# Mutations in a nanobody designed against ribosomal protein bS20

The target was small ribosomal subunit protein bS20 from an Acidobacteriota bacterium: MATHKSAIKQNRQDTKRRLANRRHKTRVRTAVRATRAAIAAGDAEKAAGLMGPTISLLDRASKTSALHDNTVGRTKSRLQRAYNKLASK

The starting binder was a nanobody (VHH): QVQLQESGGGLVQAGGSLRLSCAASGITYDIEYMAWYRQTPGKQRERIAIIYDDGLTFYVDSVKGRFTISRDDAKNTMYLQMNSLIPEDTAVYYCNLVLDLGRSSEEFWGRGTQVTVSS

The two are predicted to dock like this:
């Protein structure tokens, strides 16, 4: 006899995971866009405040598989280099 | 060898429009972003518009709403549509490109194209 209840439970867990990943991707995208906007505007103080939280969201997205490790790594590197250029004299 | 060539500059009357192009050749790495700068004599170059590899754009306030940056990835070409031009837009306009080399980045510049807006 197939495990019908086990299949239903697995489907509900997959749905919860998929929704959580989509919400995390949106949160990351919003944070990255805000950080890039501050850097592009030359607002070093605002960019400095956004870098830490944005890096943390990117790292968490990699751990939860919401984003691929290569995508996270590339985004972090590009943000850090752009911020360093803005922050230096 | 990466080369950037601007075109589309010239003389235009106030209220007019111009479209600048920047054709990139010799690209062997991912483009992180492209940007337009402008420079008037005696001043530092000012970045006026930027477009990232995901299409995200930003503008300085003095051109926001009048200028539009765009790119055609198939041609490795960036554009700047300039509308409602004013004499204060008179400058040499430079194309700027930044490549992602993995551990570092590399920045390239075009030779510039003159835009002159007469009253």
């Amino acid at each position: 006899m197939a495990t019908h209840k086990s299949a239903i439970k697995q489907n509900r867990q997959d749905t919860k995971r998929r929704l959580a990943n989509r919400r995390h991707k949106t949160r990351v995208r919003t944070a990255v866009r805000a950080t890039r906007a501050a850097i592009a505007a030359g607002d070093a103080e605002k960019a400095a405040g956004l870098m830490g939280p944005t890096i943390s969201l990117l790292d968490r997205a990699s751990k939860t598989s919401a984003l691929h490790d290569n995508t996270v790594g590339r985004t972090k590197s590009r943000l850090q280099r752009a911020y360093n250029k803005l922050a230096s004299k | 060898q990466v080369q950037l060539q601007e075109s589309g500059g010239g003389l235009v009357q106030a209220g007019g429009s111009l479209r600048l192009s920047c054709a990139a050749s010799g690209i062997t790495y991912d483009i992180e972003y492209m940007a337009w700068y402008r420079q008037t004599p005696g001043k530092q170059r000012e970045r006026i518009a930027i477009i990232y590899d995901d299409g995200l754009t930003f503008y300085v306030d003095s051109v926001k709403g009048r200028f539009t940056i765009s790119r055609d990835d198939a041609k490795n070409t960036m554009y700047l549509q300039m509308n409602s031009l004013i004499p204060e837009d008179t400058a040499v306009y430079y194309c700027n490109l930044v490549l992602d080399l993995g551990r570092s980045s590399e920045e390239f510049w075009g030779r510039g194209t003159q835009v002159t807006v007469s009253s």

The site was helical and rich in arginine. With each chain numbered sequentially, binder Tyr52, Asp54, Leu56 and Phe58 in CDR2, along with framework Arg47, met a target patch formed by Arg33, Arg36, Ala37 and Ala40. Binder Glu32, Asp53, Asp100, Ser105 and Glu107 met a second patch at target Arg78, Arg81 and Lys85.

All structures were modelled, and every outcome was a prediction drawn from those models rather than a measurement. Each mutant was made from, and compared with, the best design so far, called the incumbent.

## 1. Glu107Val

Glu107Val in CDR3 scored below the starting design and was dropped. The glutamate had formed a salt bridge with target Lys85, which uncharged valine cannot do. That loss may have mattered, although the mutant could not be placed reliably on the target.

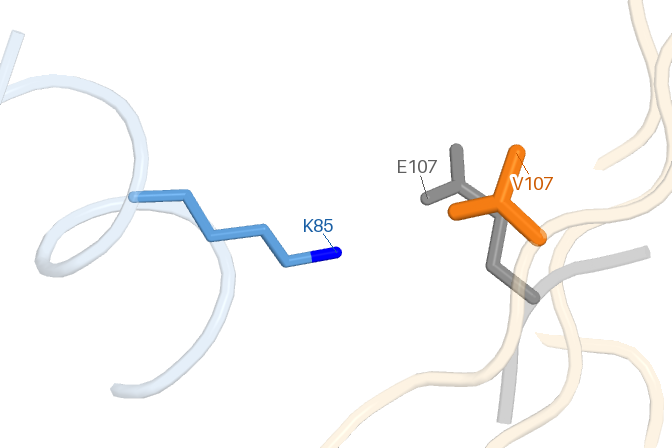
Glu107Val and target Lys85, with the old side chain in gray, the new one in orange and the target residue in blue. Each close-up shows one of several predicted models, with close polar atoms joined by dashes; a bond that most other predictions lack is treated as absent in the text.

## 2. Gly102Met

Computed binding went down with Gly102Met. This CDR3 glycine had only grazed target Ser77 and Arg81, and the mutant's binding mode was uncertain. Methionine may have crowded the interface or restricted a loop shape that glycine allowed.

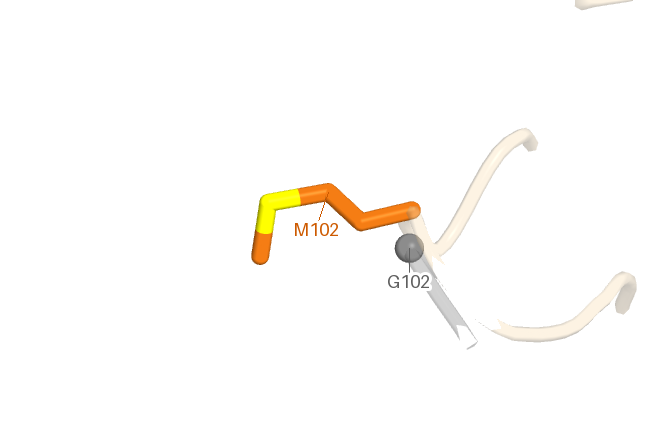
Gly102Met overlaid on the incumbent's pose, with no target residue near enough to draw.

## 3. Leu56Asp

Leu56Asp was predicted to stabilize the complex and became the incumbent. Leucine had packed against target Arg33 and Arg36, whereas aspartate formed salt bridges with both. A carboxylate probably suited this positively charged spot better than a hydrocarbon of similar size.

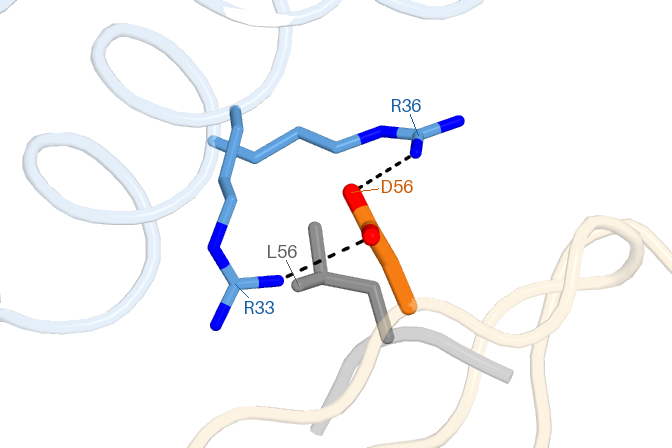
Leu56Asp beside target Arg33 and Arg36.

## 4. Tyr52Asn

The calculation strongly disfavored Tyr52Asn. The CDR2 tyrosine had rested against target Arg36, and no dependable pose emerged without it. An aromatic ring offers arginine a broad surface that the small amide of asparagine probably could not replace.

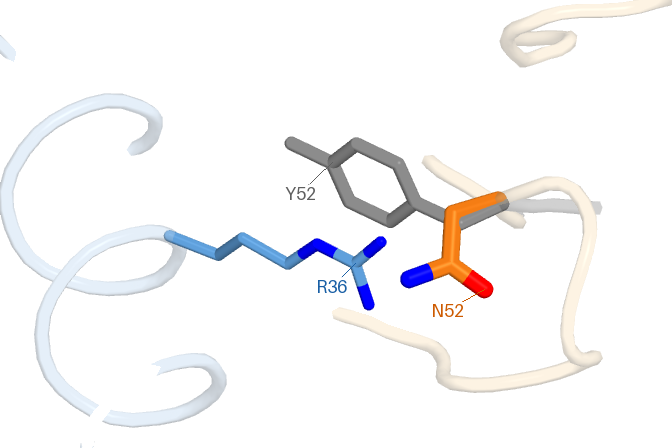
Tyr52Asn superimposed on the incumbent's pose, with target Arg36.

## 5. Tyr52Leu + Asp53Thr + Asp100Thr

Tyr52Leu + Asp53Thr + Asp100Thr scored far below the incumbent. It removed the ring lying on target Arg36, the Asp53 charge paired with target Arg78, and the Asp100 charge paired with target Arg78 and Arg81. The resulting complex was poorly defined, and the individual costs could not be separated.

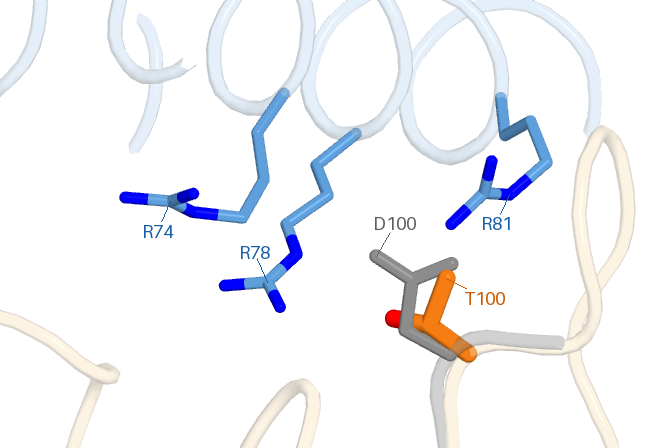
Asp100Thr laid onto the incumbent's pose, with target Arg74, Arg78 and Arg81.

## 6. Glu32Tyr + Phe58Met + Asp100Glu

Glu32Tyr + Phe58Met + Asp100Glu was expected to reduce affinity sharply. Binder Glu32 and Asp100 had engaged target Arg78 and Arg81, while Phe58 had covered target Arg33, Arg36 and Ala37. The mutant gave no trustworthy pose. Losing the charge at 32, losing the ring at 58 or lengthening the acid at 100 could each have contributed.

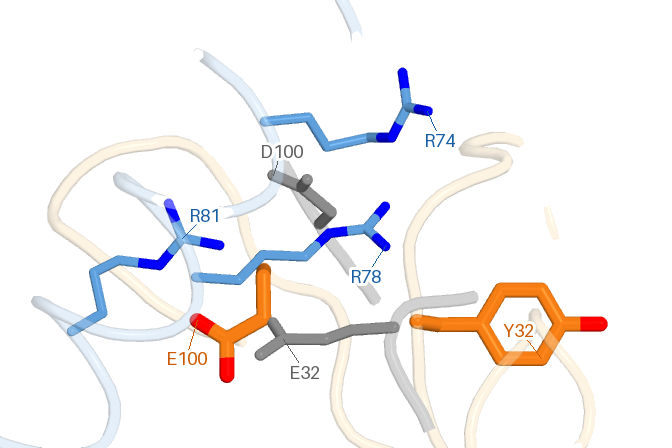
Asp100Glu and Glu32Tyr overlaid on the incumbent's pose, with target Arg74, Arg78 and Arg81.

## 7. Phe58Leu

Computed binding went up with Phe58Leu, which joined Asp56 in the incumbent. Leucine packed against target Arg33, Arg36 and Ala37 just as phenylalanine had, while binder Asp53 gained a salt bridge with target Arg74. The smaller side chain may have let CDR2 settle differently.

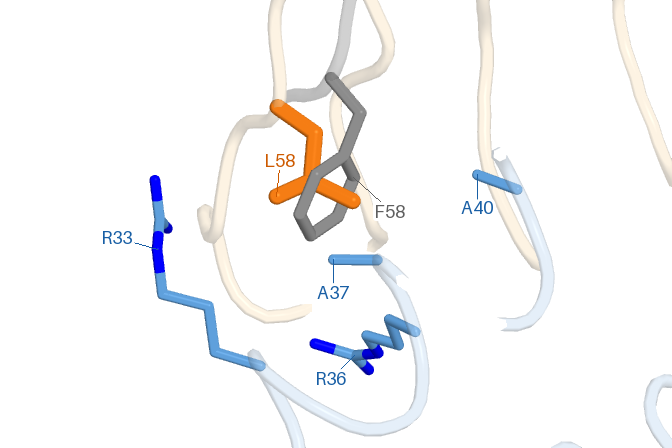
Phe58Leu among target Arg33, Arg36, Ala37 and Ala40.

## 8. Ser104Asn

Ser104Asn scored about level with the incumbent and was not adopted. Either polar side chain at this CDR3 position merely brushed target Arg81. The bridge from binder Asp53 to target Arg74 disappeared at no evident cost, suggesting that it contributed little.

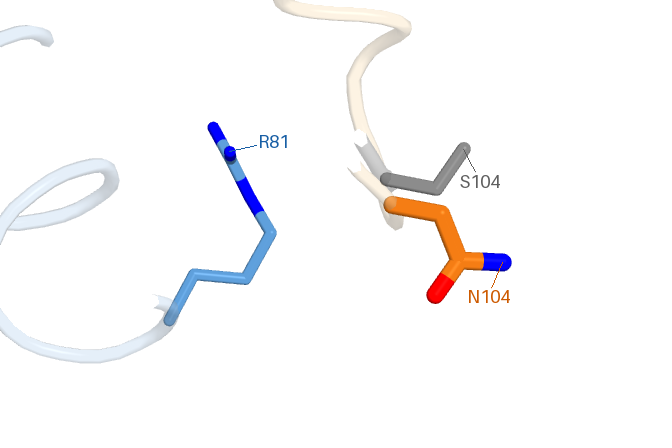
Ser104Asn near target Arg81.

## 9. Tyr29Gly + Leu58Tyr + Ser104Asn

Tyr29Gly + Leu58Tyr + Ser104Asn was expected to enhance affinity, and all three mutations were carried forward. Packing at position 58 moved from target Arg33, Arg36 and Ala37 to Ala37, Ala40 and Ala41, whose small methyl groups plausibly made a good seat for a ring. Binder position 29 had no persistent contact before or after, position 104 stayed marginal, and Asp53 lost its bridge to target Arg74. No single mutation could be credited.

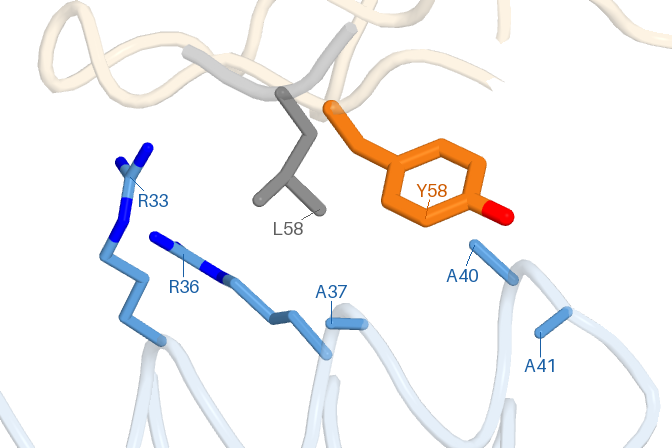
Leu58Tyr with target Arg33, Arg36, Ala37, Ala40 and Ala41.

## 10. Asp53Asn

Asp53Asn was predicted to destabilize the complex severely. Aspartate had formed a salt bridge with target Arg78, and the mutant could not be positioned with confidence. Because asparagine is nearly the same shape but neutral, the charge was probably what mattered.

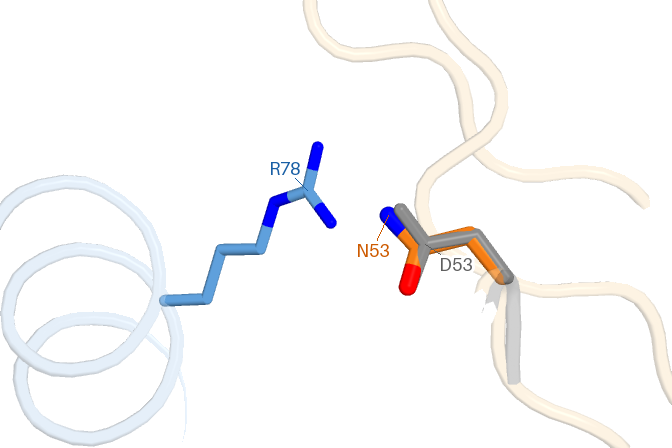
Asp53Asn superimposed on the incumbent's pose, with target Arg78.

## 11. Tyr58Lys

With Tyr58Lys, computed binding went down steeply. Tyrosine had covered target Ala37, Ala40 and Ala41, while the lysine mutant found no well-defined placement. A flexible cation was presumably a poor match for a nonpolar patch bordered by arginines.

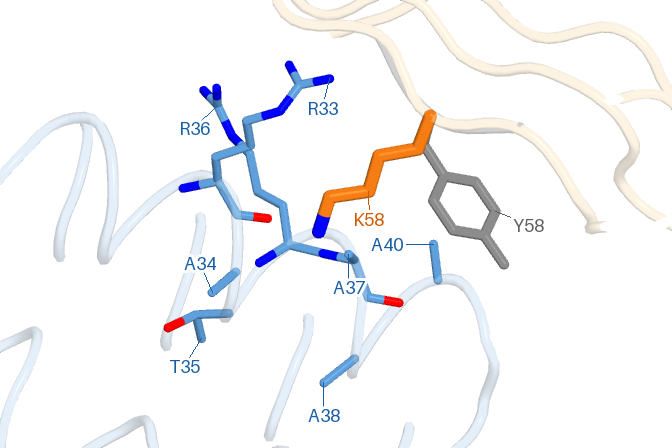
Tyr58Lys laid onto the incumbent's pose, with target residues including Arg33, Arg36, Ala37 and Ala40.

## 12. Asp56Lys

Asp56Lys was heavily disfavored by the calculation. It reversed the charge that had paired with target Arg33 and Arg36, and the modelled pose became unreliable. Repulsion was the likely cause, consistent with aspartate having outscored neutral leucine here.

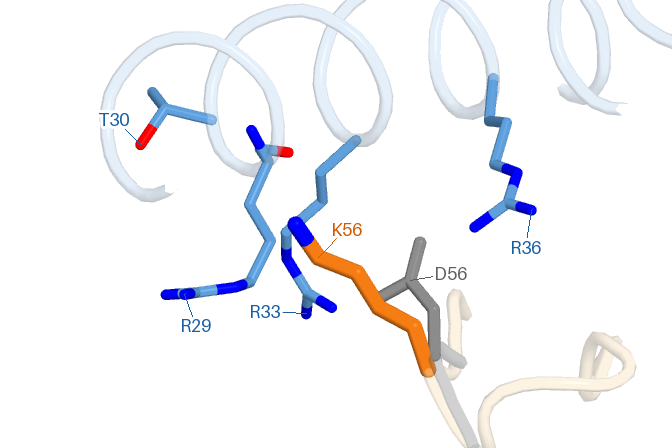
Asp56Lys overlaid on the incumbent's pose, with target Arg29, Thr30, Arg33 and Arg36.

## 13. Glu32Asp + Asp56Ser + Tyr58Pro

A large reduction in affinity was expected from Glu32Asp + Asp56Ser + Tyr58Pro. The shorter Asp32 still touched target Arg78 but no longer bridged to Arg81, and Ser56 lay against target Arg33 without the former salt bridges. Pro58 gave up target Ala41, and binder Arg47 lost its hydrogen bond to the backbone of target Ala40. New contacts from binder Ile50, Asp54 and Glu107 evidently did not compensate.

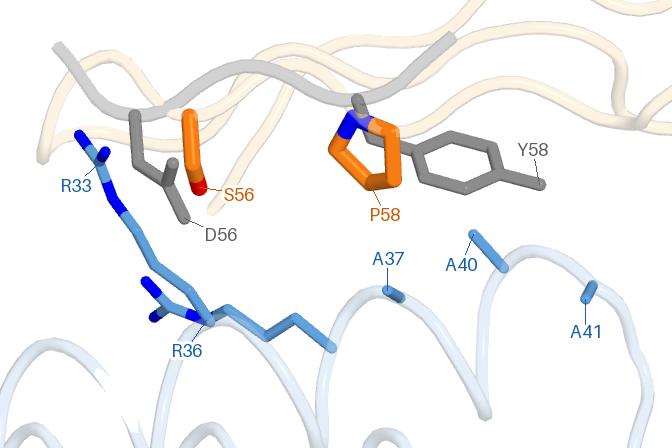
Tyr58Pro and Asp56Ser with target Arg33, Arg36, Ala37, Ala40 and Ala41.

## 14. Asp30Thr + Tyr58Ile + Asp100Ala

Asp30Thr + Tyr58Ile + Asp100Ala scored far below the incumbent. Ala100 lacked the salt bridges to target Arg78 and Arg81, and Ile58 packed against target Arg36 and Ala37, leaving Ala40 and Ala41. Binder Arg47 again lost its hydrogen bond, while position 30 remained peripheral. The changes at 100 and 58 therefore seemed the likelier causes, though neither was isolated.

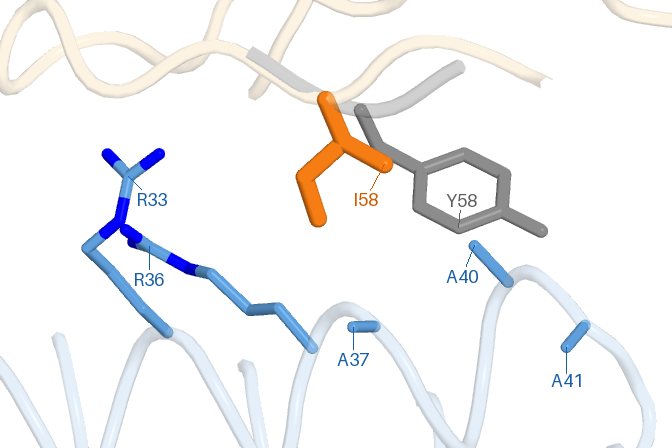
Tyr58Ile with target Arg33, Arg36, Ala37, Ala40 and Ala41.

## 15. Gly29Phe

Gly29Phe was predicted to destabilize the complex greatly. Neither residue at this CDR1 position held a steady contact with the target, so direct contacts did not explain the result. The pose shifted and binder Tyr58 left target Ala41, suggesting an indirect effect of bulk on loop shape.

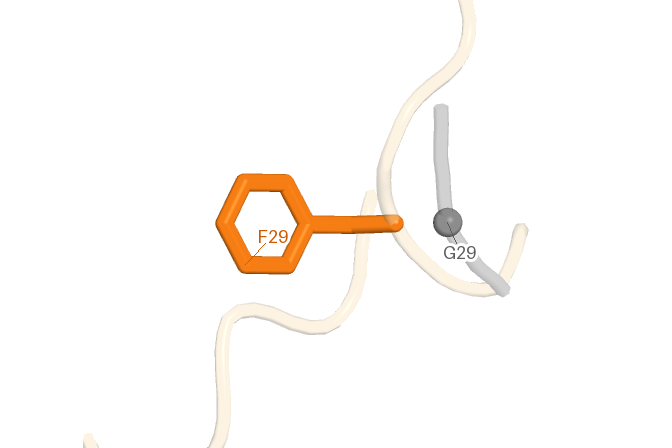
Gly29Phe, with no target residue close enough to draw.

## 16. Ile50Tyr + Asp56Pro + Ser105Asn

The calculation strongly disfavored Ile50Tyr + Asp56Pro + Ser105Asn. Ile50 had skimmed target Ala40, Asp56 had bridged to target Arg33 and Arg36, and Ser105 had rested on target Arg81. The mutant's placement was uncertain. Proline removed a charge and may have distorted CDR2, but the larger side chains at 50 and 105 could also have interfered.

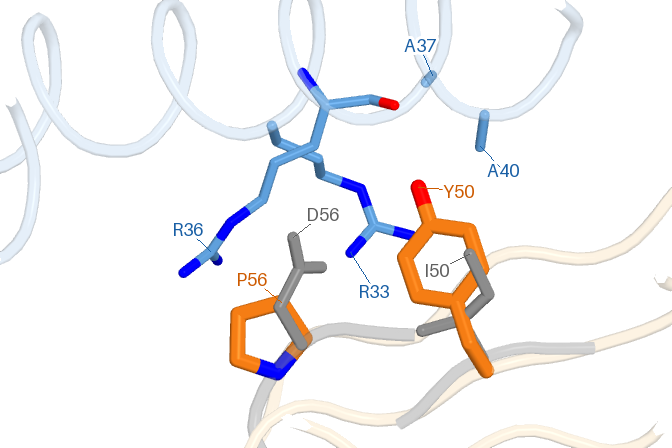
Asp56Pro and Ile50Tyr superimposed on the incumbent's pose, with target Arg33, Arg36, Ala37 and Ala40.

## 17. Asn104Ser

The reversion Asn104Ser left computed binding essentially unchanged, and Asn104 was retained. Both residues made only glancing contact with target Arg81. The gain in mutant 9 thus probably came from position 29, position 58 or both.

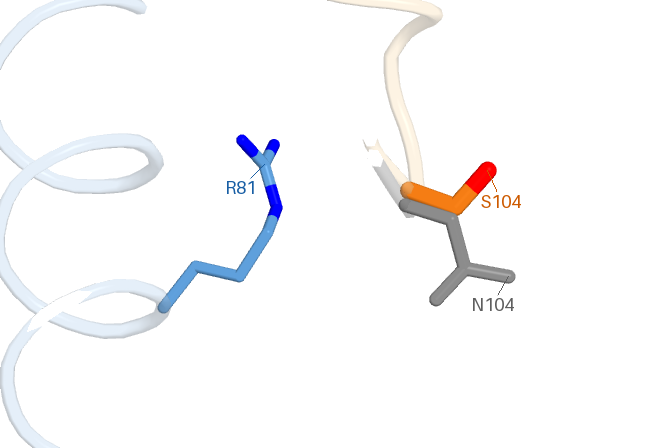
Asn104Ser near target Arg81.

## 18. Ile50Leu + Asp56Tyr + Arg103Pro

Computed binding went down sharply with Ile50Leu + Asp56Tyr + Arg103Pro. Tyr56 packed against target Arg33 and Arg36 and hydrogen-bonded to the Arg33 backbone, but could not form aspartate's salt bridges. Binder positions 50 and 103 stayed at the fringe, and Glu107 regained its bridge to target Lys85. The lost charge at 56 was a plausible cause, although proline may also have constrained CDR3.

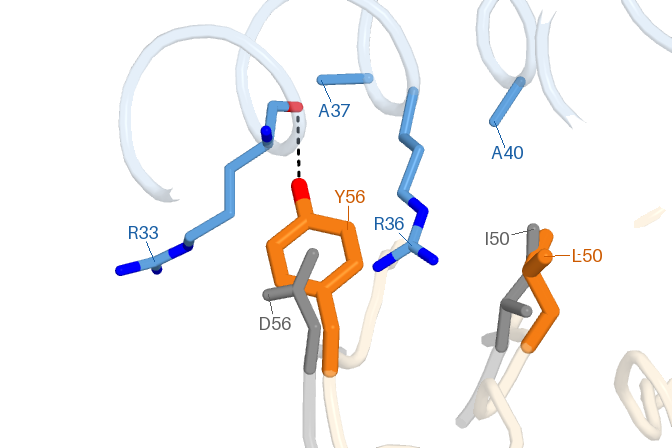
Asp56Tyr and Ile50Leu with target Arg33, Arg36, Ala37 and Ala40.

## The final design and the target's preferences

Mutant 9 was the best design overall. It carried Tyr29Gly + Leu56Asp + Phe58Tyr + Ser104Asn relative to the start, scored far above it and had a confidently modelled interface.

Its sequence was: QVQLQESGGGLVQAGGSLRLSCAASGITGDIEYMAWYRQTPGKQRERIAIIYDDGDTYYVDSVKGRFTISRDDAKNTMYLQMNSLIPEDTAVYYCNLVLDLGRNSEEFWGRGTQVTVSS

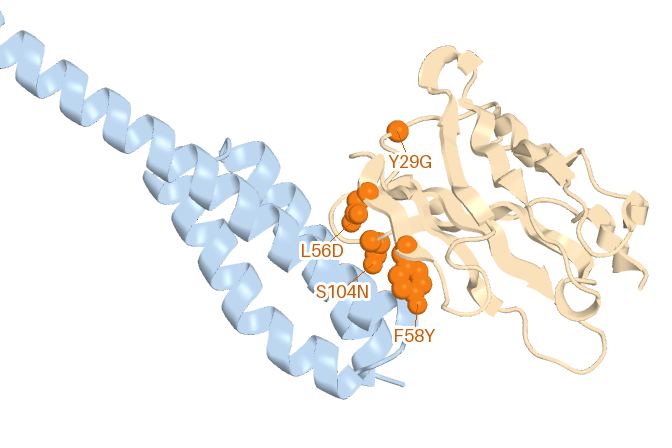
The final complex, with the target in pale blue, the binder in pale orange and side chains that differ from the start as orange spheres.

The predictions chiefly favored acidic side chains facing the target's arginines. Binder Asp54 paired with target Arg36 and Asp56 with both Arg33 and Arg36, while binder Glu32, Asp53 and Asp100 served the patch at target Arg78 and Arg81. Single mutations supported the acids at 53 and 56. Evidence for 32 and 100 came from combinations, and 54 was never varied.

Around these charges, the calculation favored aromatic Tyr52 against target Arg36 and a side chain with nonpolar surface at 58, where the best design laid tyrosine across the target's alanines. Binder Arg47 and Gly102 added hydrogen bonds involving backbone atoms, and Ser105 packed against target Arg81. Position 104 accepted serine or asparagine equally. The predictions argued against lysine at 56 or 58, neutralizing the central acids, removing the ring at 52, and placing bulky residues where the binder had glycine at 29 or 102.